A proline in a loop, flanked by a short helix and the strands of a sheet, is the landmark of this site. The target is a DUF2288 domain-containing protein from Gammaproteobacteria, possibly just one domain of it, and the binder is a 118-residue nanobody. All structures and outcomes here are predictions, with no binding measurements behind them.

Target sequence: MSQQAPDPKDPQLLRQKLALETARIGWRELEAHHARGVVVQVADQLDLVEVAMQLISDNKPQFEAWLASGEIGPVADADAHTWHHESAAVWALVVAPWVLVQQRGENEAAGKPASARLQ

Starting nanobody: QVQLQESGGGLVQAGGSLRLSCAGSGRVLGSDQIAWFRQAPGKEREFVSSIIWSMNKTVYRDSVKGRFTIARDNAANAVYLQMNSLKPEDTAVYYCAARGSGLRYNYWGQGTQVTVSS

Computed backbone of the complex, before any changes:
Amino acid sequence: MSQQAPDPKDPQLLRQKLALETARIGWRELEAHHARGVVVQVADQLDLVEVAMQLISDNKPQFEAWLASGEIGPVADADAHTWHHESAAVWALVVAPWVLVQQRGENEAAGKPASARLQ
Amino acid sequence: QVQLQESGGGLVQAGGSLRLSCAGSGRVLGSDQIAWFRQAPGKEREFVSSIIWSMNKTVYRDSVKGRFTIARDNAANAVYLQMNSLKPEDTAVYYCAARGSGLRYNYWGQGTQVTVSS
């Protein structure tokens, strides 16, 4: 699902919308997106919705800083292989053309993205 | 057995150039994300540059943008870091690294010393 251009005057409404759009998805449903290079993994200590907000705002310096620090990046092929065989699920949020994913297990209270709590 | 090995370091005058090379096994060097880090004495290891094949993207630390270039040398099956307009503050041990799993770099070389004199 494509995201509308951001409304910089109302970041709270955009955050709320993104929280509602975040879903738990089986990795196997995302494998075609992974093959096309559009899946971006987000480290568990980051807020998935905040990353989406910065991406919608076209904050290229922040996106590159996260790539540089390793806080975001493509899913490693070894992890994709493991997740396939384990039938793993991930938290997913689409910010076209990207699909943001975050692994976080069932115990997500600490550091949990706000989106997971609104479902 | 060495999975990644850097070469090409040395002593160079400020303003000069060096080309570092990262060689390794095909599996490790074929990782989607290869990076260069550096560490000066008494400082934390810091990111320099990375190349991410699946995203067709190169990333650079701000202080090296325009001076350093990361690329693959297909003929040599290696990743290199071309370092131009070197400054004394670029003096460090340079490491190449590759991701195996997770968002962390799991494979590291032994490092190559780069010393830039004024």

Numbering runs sequentially along each chain, without an antibody scheme. The proline is the target's P74, and the helix carries F63, E64, L67 and A68. Substitutions are always in the binder, and each design is made from, and compared with, the best design so far.

## Design 1: I52Y

The binder's I52, in CDR2, rests against the target's L67 and P74. Tyrosine here is favored by the calculation and is carried forward. Y52 keeps both contacts and adds a hydrogen bond to the L67 backbone. Its ring probably suits the nonpolar surface while placing a hydroxyl within reach of the main chain.

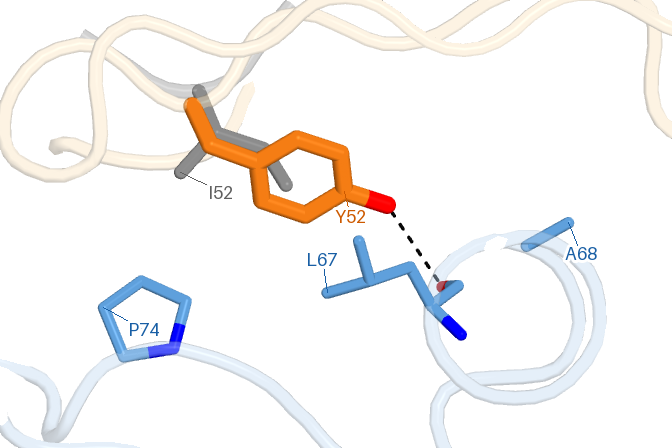
I52Y beside L67, A68 and P74, with the old side chain gray, the new one orange and target residues blue. Dashes in these pictures mark polar contacts in a single prediction; the discussion ignores those that don't recur across predictions.

## Design 2: R99M

R99, in CDR3, hydrogen-bonds to the target's backbone at P74. The calculation strongly disfavors methionine, and the binder can no longer be placed reliably. Methionine is long and flexible but lacks arginine's hydrogen-bond donors, which may anchor this loop.

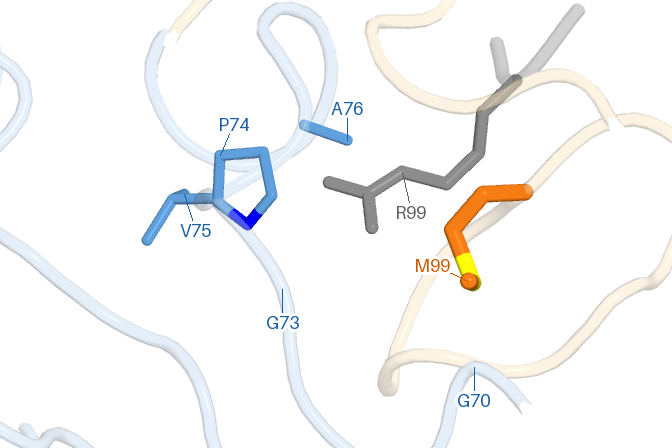
R99M near the target's G73, P74, V75 and A76.

## Design 3: G102P

The backbone of G102, also in CDR3, forms a hydrogen bond with the target's D79. Proline is heavily disfavored, and the predicted binding arrangement becomes uncertain. Proline has no backbone NH to donate and restricts how the chain bends, and either could disrupt this contact.

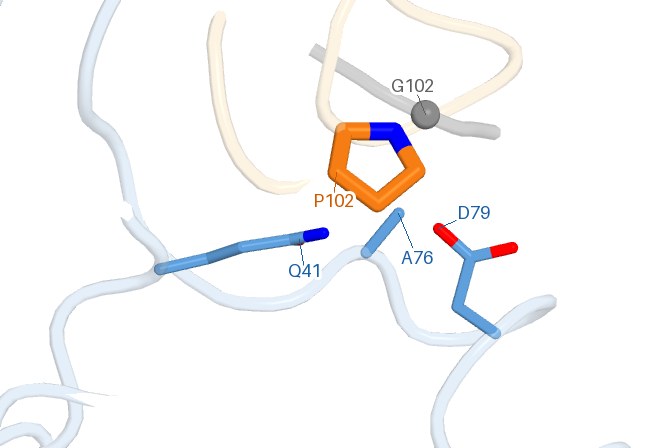
G102P laid onto the earlier design's pose, with the target's Q41, A76 and D79.

## Design 4: Y52V

Y52 touches the target's L67 and P74 and bonds to the L67 backbone. Valine is disfavored by the calculation, so tyrosine stays. V52 reaches only P74, apparently too short to span the patch. The binder's Q33 picks up a hydrogen bond to the L67 backbone and its L103 gains the target's V42, without making up the difference.

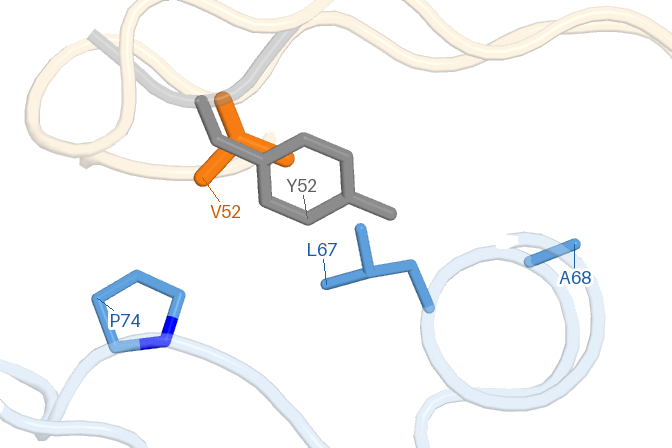
Y52V with the target's L67, A68 and P74.

## Design 5: M55L

M55, in CDR2, lies among the target's F63, L67, P74 and W98. The calculation disfavors leucine. L55 retains P74 and W98 but loses the helix residues, suggesting that reach and shape matter as well as hydrophobicity.

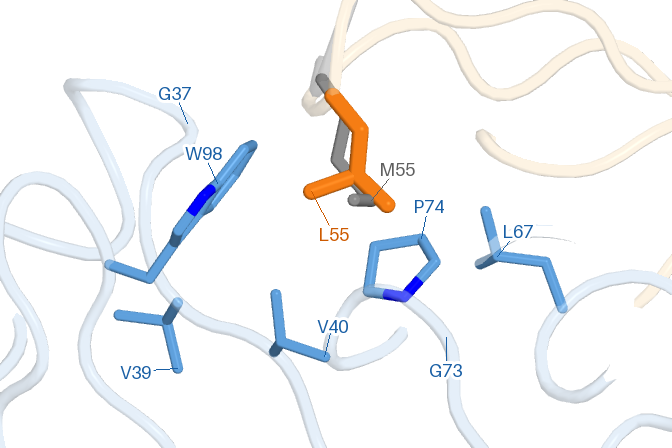
M55L among target residues including V39, V40, L67, P74 and W98.

## Design 6: M55F

Phenylalanine now replaces the same methionine, which contacts the target's F63, L67, P74 and W98. This substitution is favored and joins Y52 in the best design so far. F55 gives up F63, keeps the others and extends to V39, V40 and G73. A broad, flat ring seems to fill this nonpolar hollow better than a slender chain.

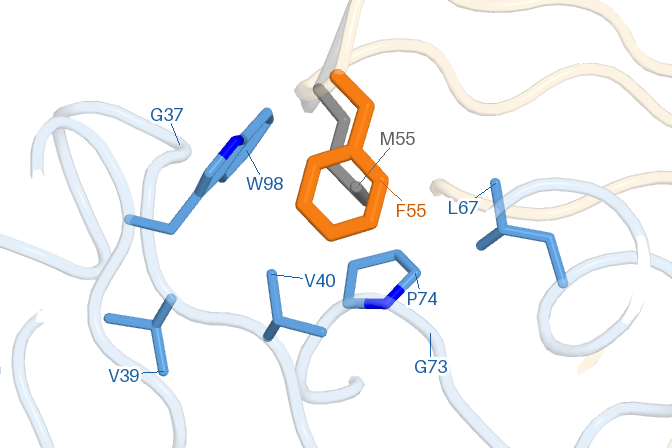
M55F with the target's V39, V40, L67, G73, P74 and W98.

## Design 7: D32Y

D32, in CDR1, sits against the target's P74. Tyrosine is strongly disfavored by the calculation. Y32 makes no persistent contact with the target. Aromatic rings often stack well on proline, but this one may have no room to do so.

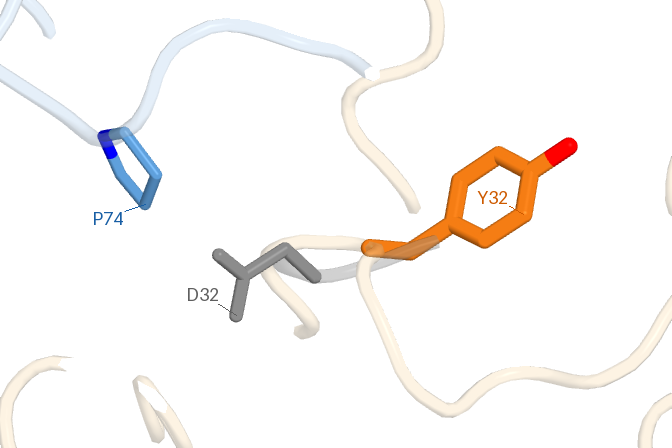
D32Y beside the target's P74.

## Design 8: S54G

S54, in CDR2, only grazes the target's G37 and P74. With glycine, the design is sharply disfavored. G54 brushes the same residues, so the contacts do not explain the result. One possibility is that glycine loosens the loop carrying Y52 and F55.

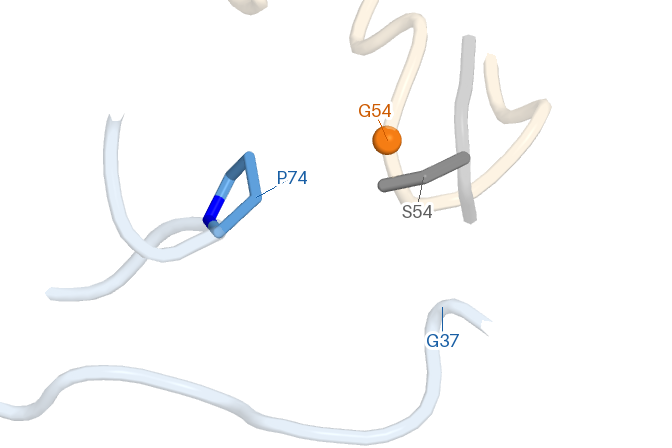
S54G near the target's G37 and P74.

## Design 9: F55V

F55 nestles against the target's V39, V40, L67, G73, P74 and W98. The calculation strongly disfavors valine and yields no dependable model of the complex. So short a side chain would probably leave much of the hollow empty.

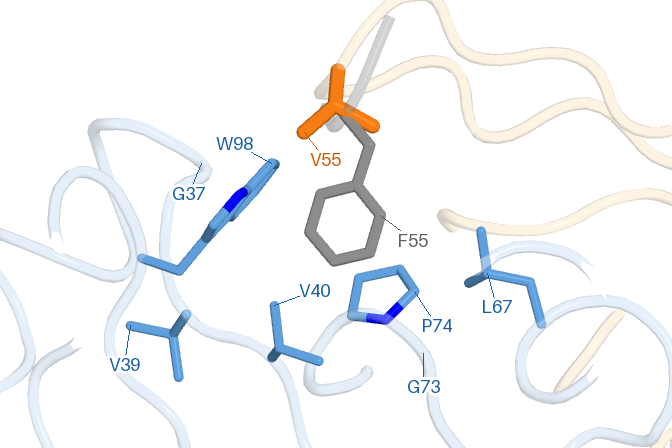
F55V laid onto the earlier design's pose, near the target's V39, V40, L67, P74 and W98.

## Design 10: W53K/N106D

Neither W53 in CDR2 nor N106 in CDR3 has a lasting contact with the target. Changing them to lysine and aspartate is favored by the calculation, and both substitutions are carried forward. The new residues also stay clear of the target, so direct contacts offer no explanation. Loop shape or charge distribution could be involved, but neither substitution can be credited separately.

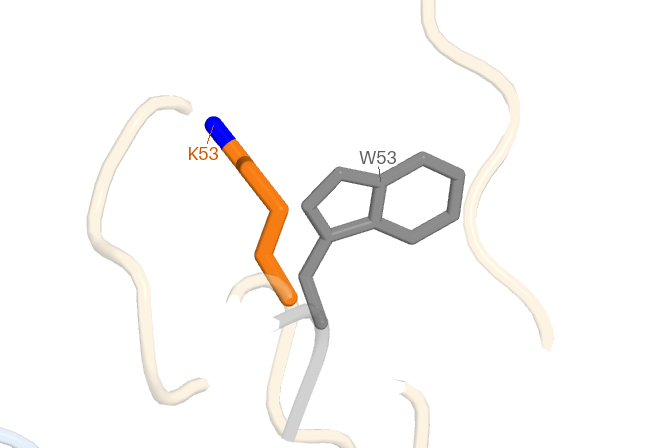
W53K, with no target residue close enough to be drawn.

## Design 11: R99E

In the best design so far, R99 hydrogen-bonds to the target's Q41 as well as the P74 backbone. Glutamate is heavily disfavored, leaving the binder's position unresolved. Like methionine, it cannot replace arginine as a donor, and its negative charge may sit poorly near the target's D79.

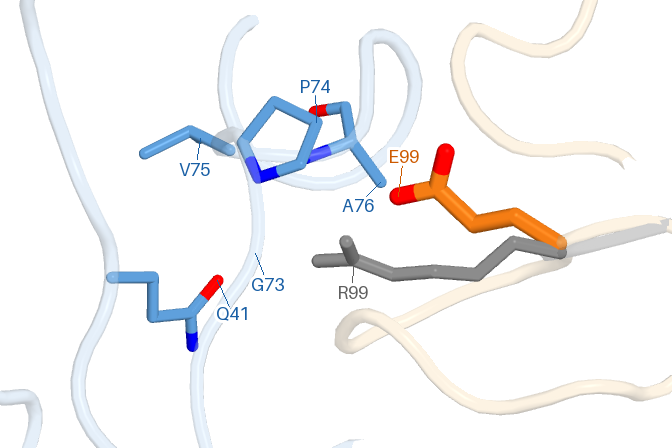
R99E laid onto the earlier design's pose, with the target's Q41, P74 and neighboring loop residues.

## Design 12: Y52V/F55M

Y52 and F55 both contact the target's L67 and P74, with Y52 bonding to the L67 backbone and F55 extending to V39, V40, G73 and W98. The calculation strongly disfavors this pair of substitutions. V52 touches only P74, and M55 loses V39 and G73. The binder's Q33 again bonds to the L67 backbone, but removing both rings probably leaves the patch too thinly covered.

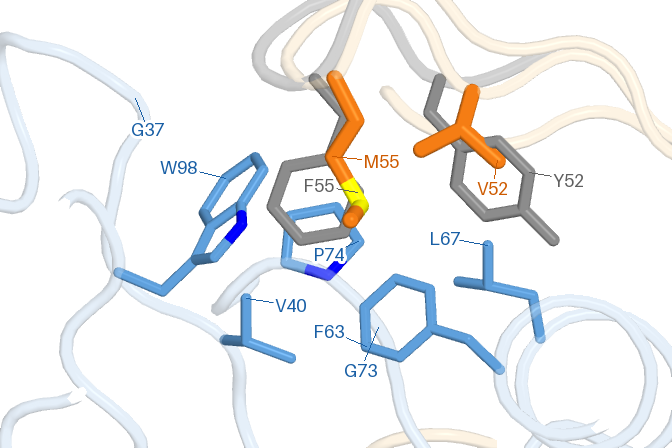
Y52V/F55M among target residues including V40, F63, L67, P74 and W98.

## Design 13: K57N

K57, in CDR2, lies along the target's F63, E64 and L67 and forms a salt bridge with E64. Asparagine is disfavored. N57 merely skims L67. Lysine likely does double duty, laying its carbon chain on the helix and presenting its charge to the glutamate, whereas asparagine is short and neutral.

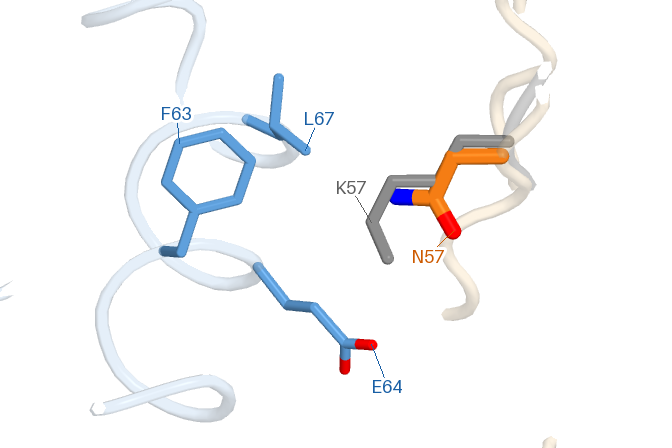
K57N beside the target's F63, E64 and L67.

## Design 14: F55M

This design restores methionine alone, in place of the ring that meets the target's V39, V40, L67, G73, P74 and W98. It is disfavored by the calculation. M55 regains F63 but loses V39, V40 and G73, and the binder's K57 fits less closely against E64. This agrees with design 6, and the milder setback than in design 12 suggests that Y52V contributed there.

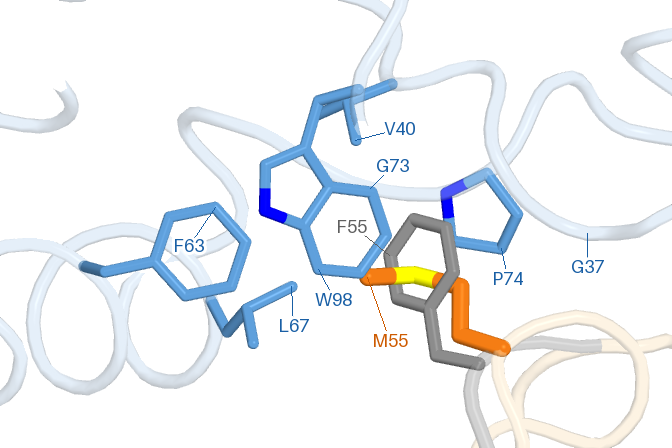
F55M with target residues including V40, F63, L67, G73, P74 and W98.

## Design 15: Y52K/S101T

Y52 covers the target's L67 and P74 and bonds to the L67 backbone, while S101, in CDR3, lightly contacts A76 and D79. Together the substitutions are strongly disfavored, and no trustworthy pose emerges. Putting a charge on a nonpolar patch is a plausible cause, but the effect of S101T cannot be separated from it.

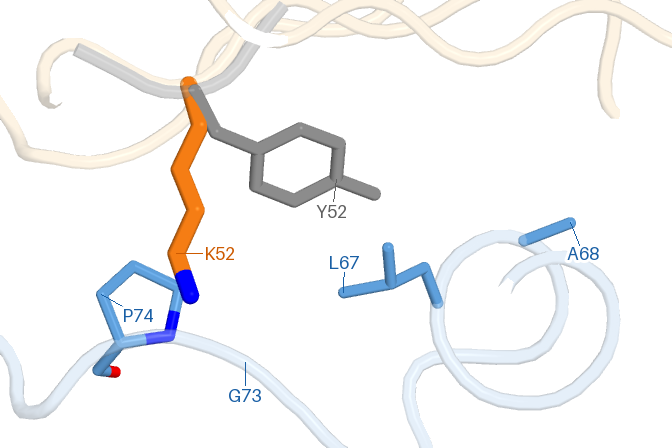
Y52K laid onto the earlier design's pose, with the target's L67, A68, G73 and P74.

## Design 16: D32V

Valine now replaces D32, the small acidic residue against the target's P74. The calculation disfavors it, though less than it did tyrosine. V32 keeps P74 and adds A76. Elsewhere, the binder's K53 gains a salt bridge to the target's D77, while K57 loses F63. These contacts do not clearly explain the outcome, and aspartate may help shape the binder's own loops.

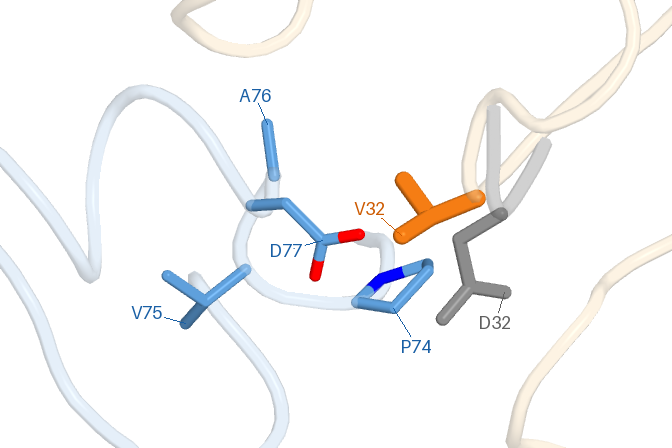
D32V near the target's P74, V75, A76 and D77.

## Design 17: L103S

L103, in CDR3, fits against the target's Q41, A43, I72 and G73. Serine is heavily disfavored by the calculation. S103 trades those contacts for a hydrogen bond to the G70 backbone, and the binder's K57 loses F63. The new bond is probably poor compensation for leucine's buried nonpolar surface.

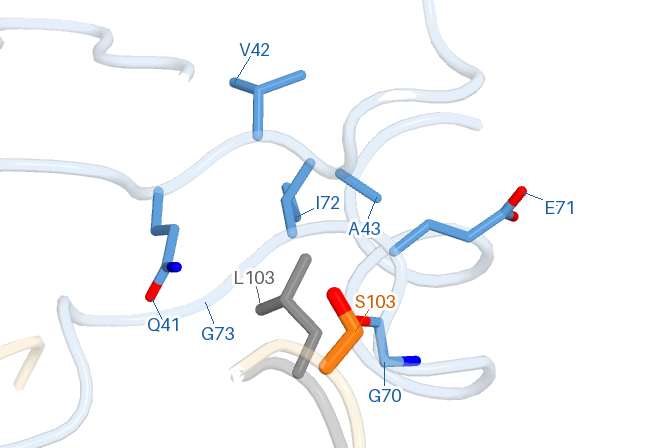
L103S among target residues including Q41, A43, G70, I72 and G73.

## Design 18: F55E

Glutamate takes the place of F55, whose ring is surrounded by the target's V39, V40, L67, G73, P74 and W98. The calculation strongly disfavors the change and cannot settle on how the proteins meet. Burying a carboxylate here would likely strip away its water without supplying a charged partner.

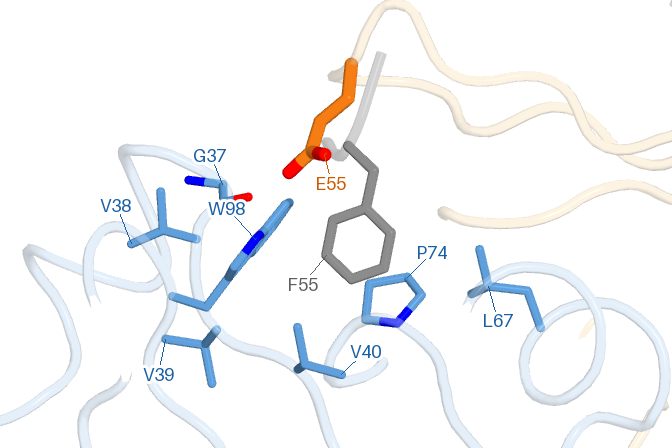
F55E laid onto the earlier design's pose, near the target's V39, V40, L67, P74 and W98.

## Design 19: D32K/F55M

D32 touches the target's P74, and F55 fills the hollow between P74, L67, W98 and their neighbors. This combination is strongly disfavored. K32 has no stable target contact, M55 makes the same contacts as in design 14, and the binder's K57 loses its hold on E64, salt bridge included. Since F55M alone costs less, D32K probably adds to the penalty, perhaps through its length or reversed charge.

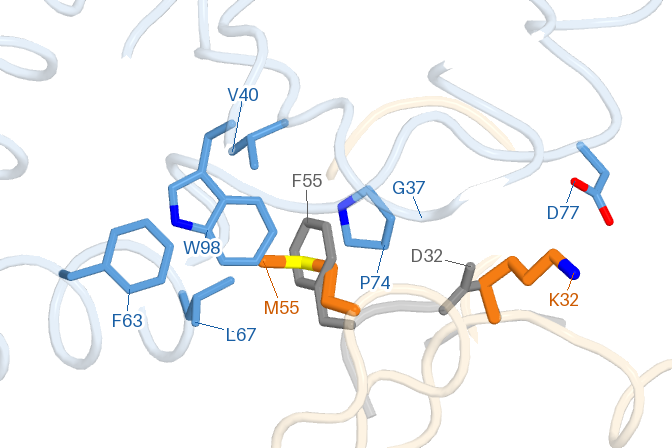
D32K/F55M with target residues including F63, L67, P74, D77 and W98.

## What this target wants

The best design overall is design 10, which carries I52Y/W53K/M55F/N106D. The calculation strongly favors it over the starting nanobody and models its interface with confidence.

Final nanobody: QVQLQESGGGLVQAGGSLRLSCAGSGRVLGSDQIAWFRQAPGKEREFVSSIYKSFNKTVYRDSVKGRFTIARDNAANAVYLQMNSLKPEDTAVYYCAARGSGLRYDYWGQGTQVTVSS

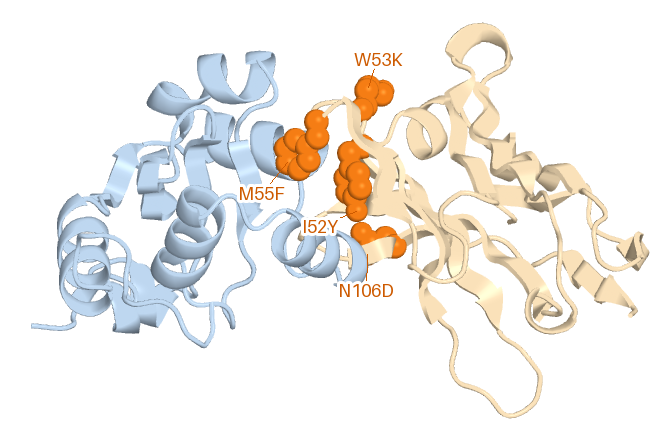
The whole final complex, with the target pale blue, the binder pale orange and the side chains that differ from the start as orange spheres.

The predictions favor aromatic cover from CDR2 over the target's L67 and P74. Binder position 52 does best with tyrosine, which combines a ring with a hydrogen bond to the backbone. Position 55 does best with phenylalanine, which reaches V39, V40 and W98. Methionine and leucine serve less well there, and valine and glutamate far less well.

From CDR3, the predictions favor arginine at 99 for hydrogen bonds to the target's Q41 and P74 backbone, glycine at 102 for a backbone bond to D79, and leucine at 103 against A43 and I72. Along the target's helix, position 57 suits a long, positive side chain that reaches E64. The binder's framework residues F47 and K65, along with V59 in CDR2, also contact this helix, though they were never varied.

The calculation further prefers keeping D32 and S54 despite their modest contacts, and favors K53 and D106 as a pair for reasons that remain unclear. The changes it argues against are shrinking or charging the side chains in the nonpolar patch, removing the hydrogen-bond donors of CDR3, and giving up a close hydrophobic fit for an isolated polar contact.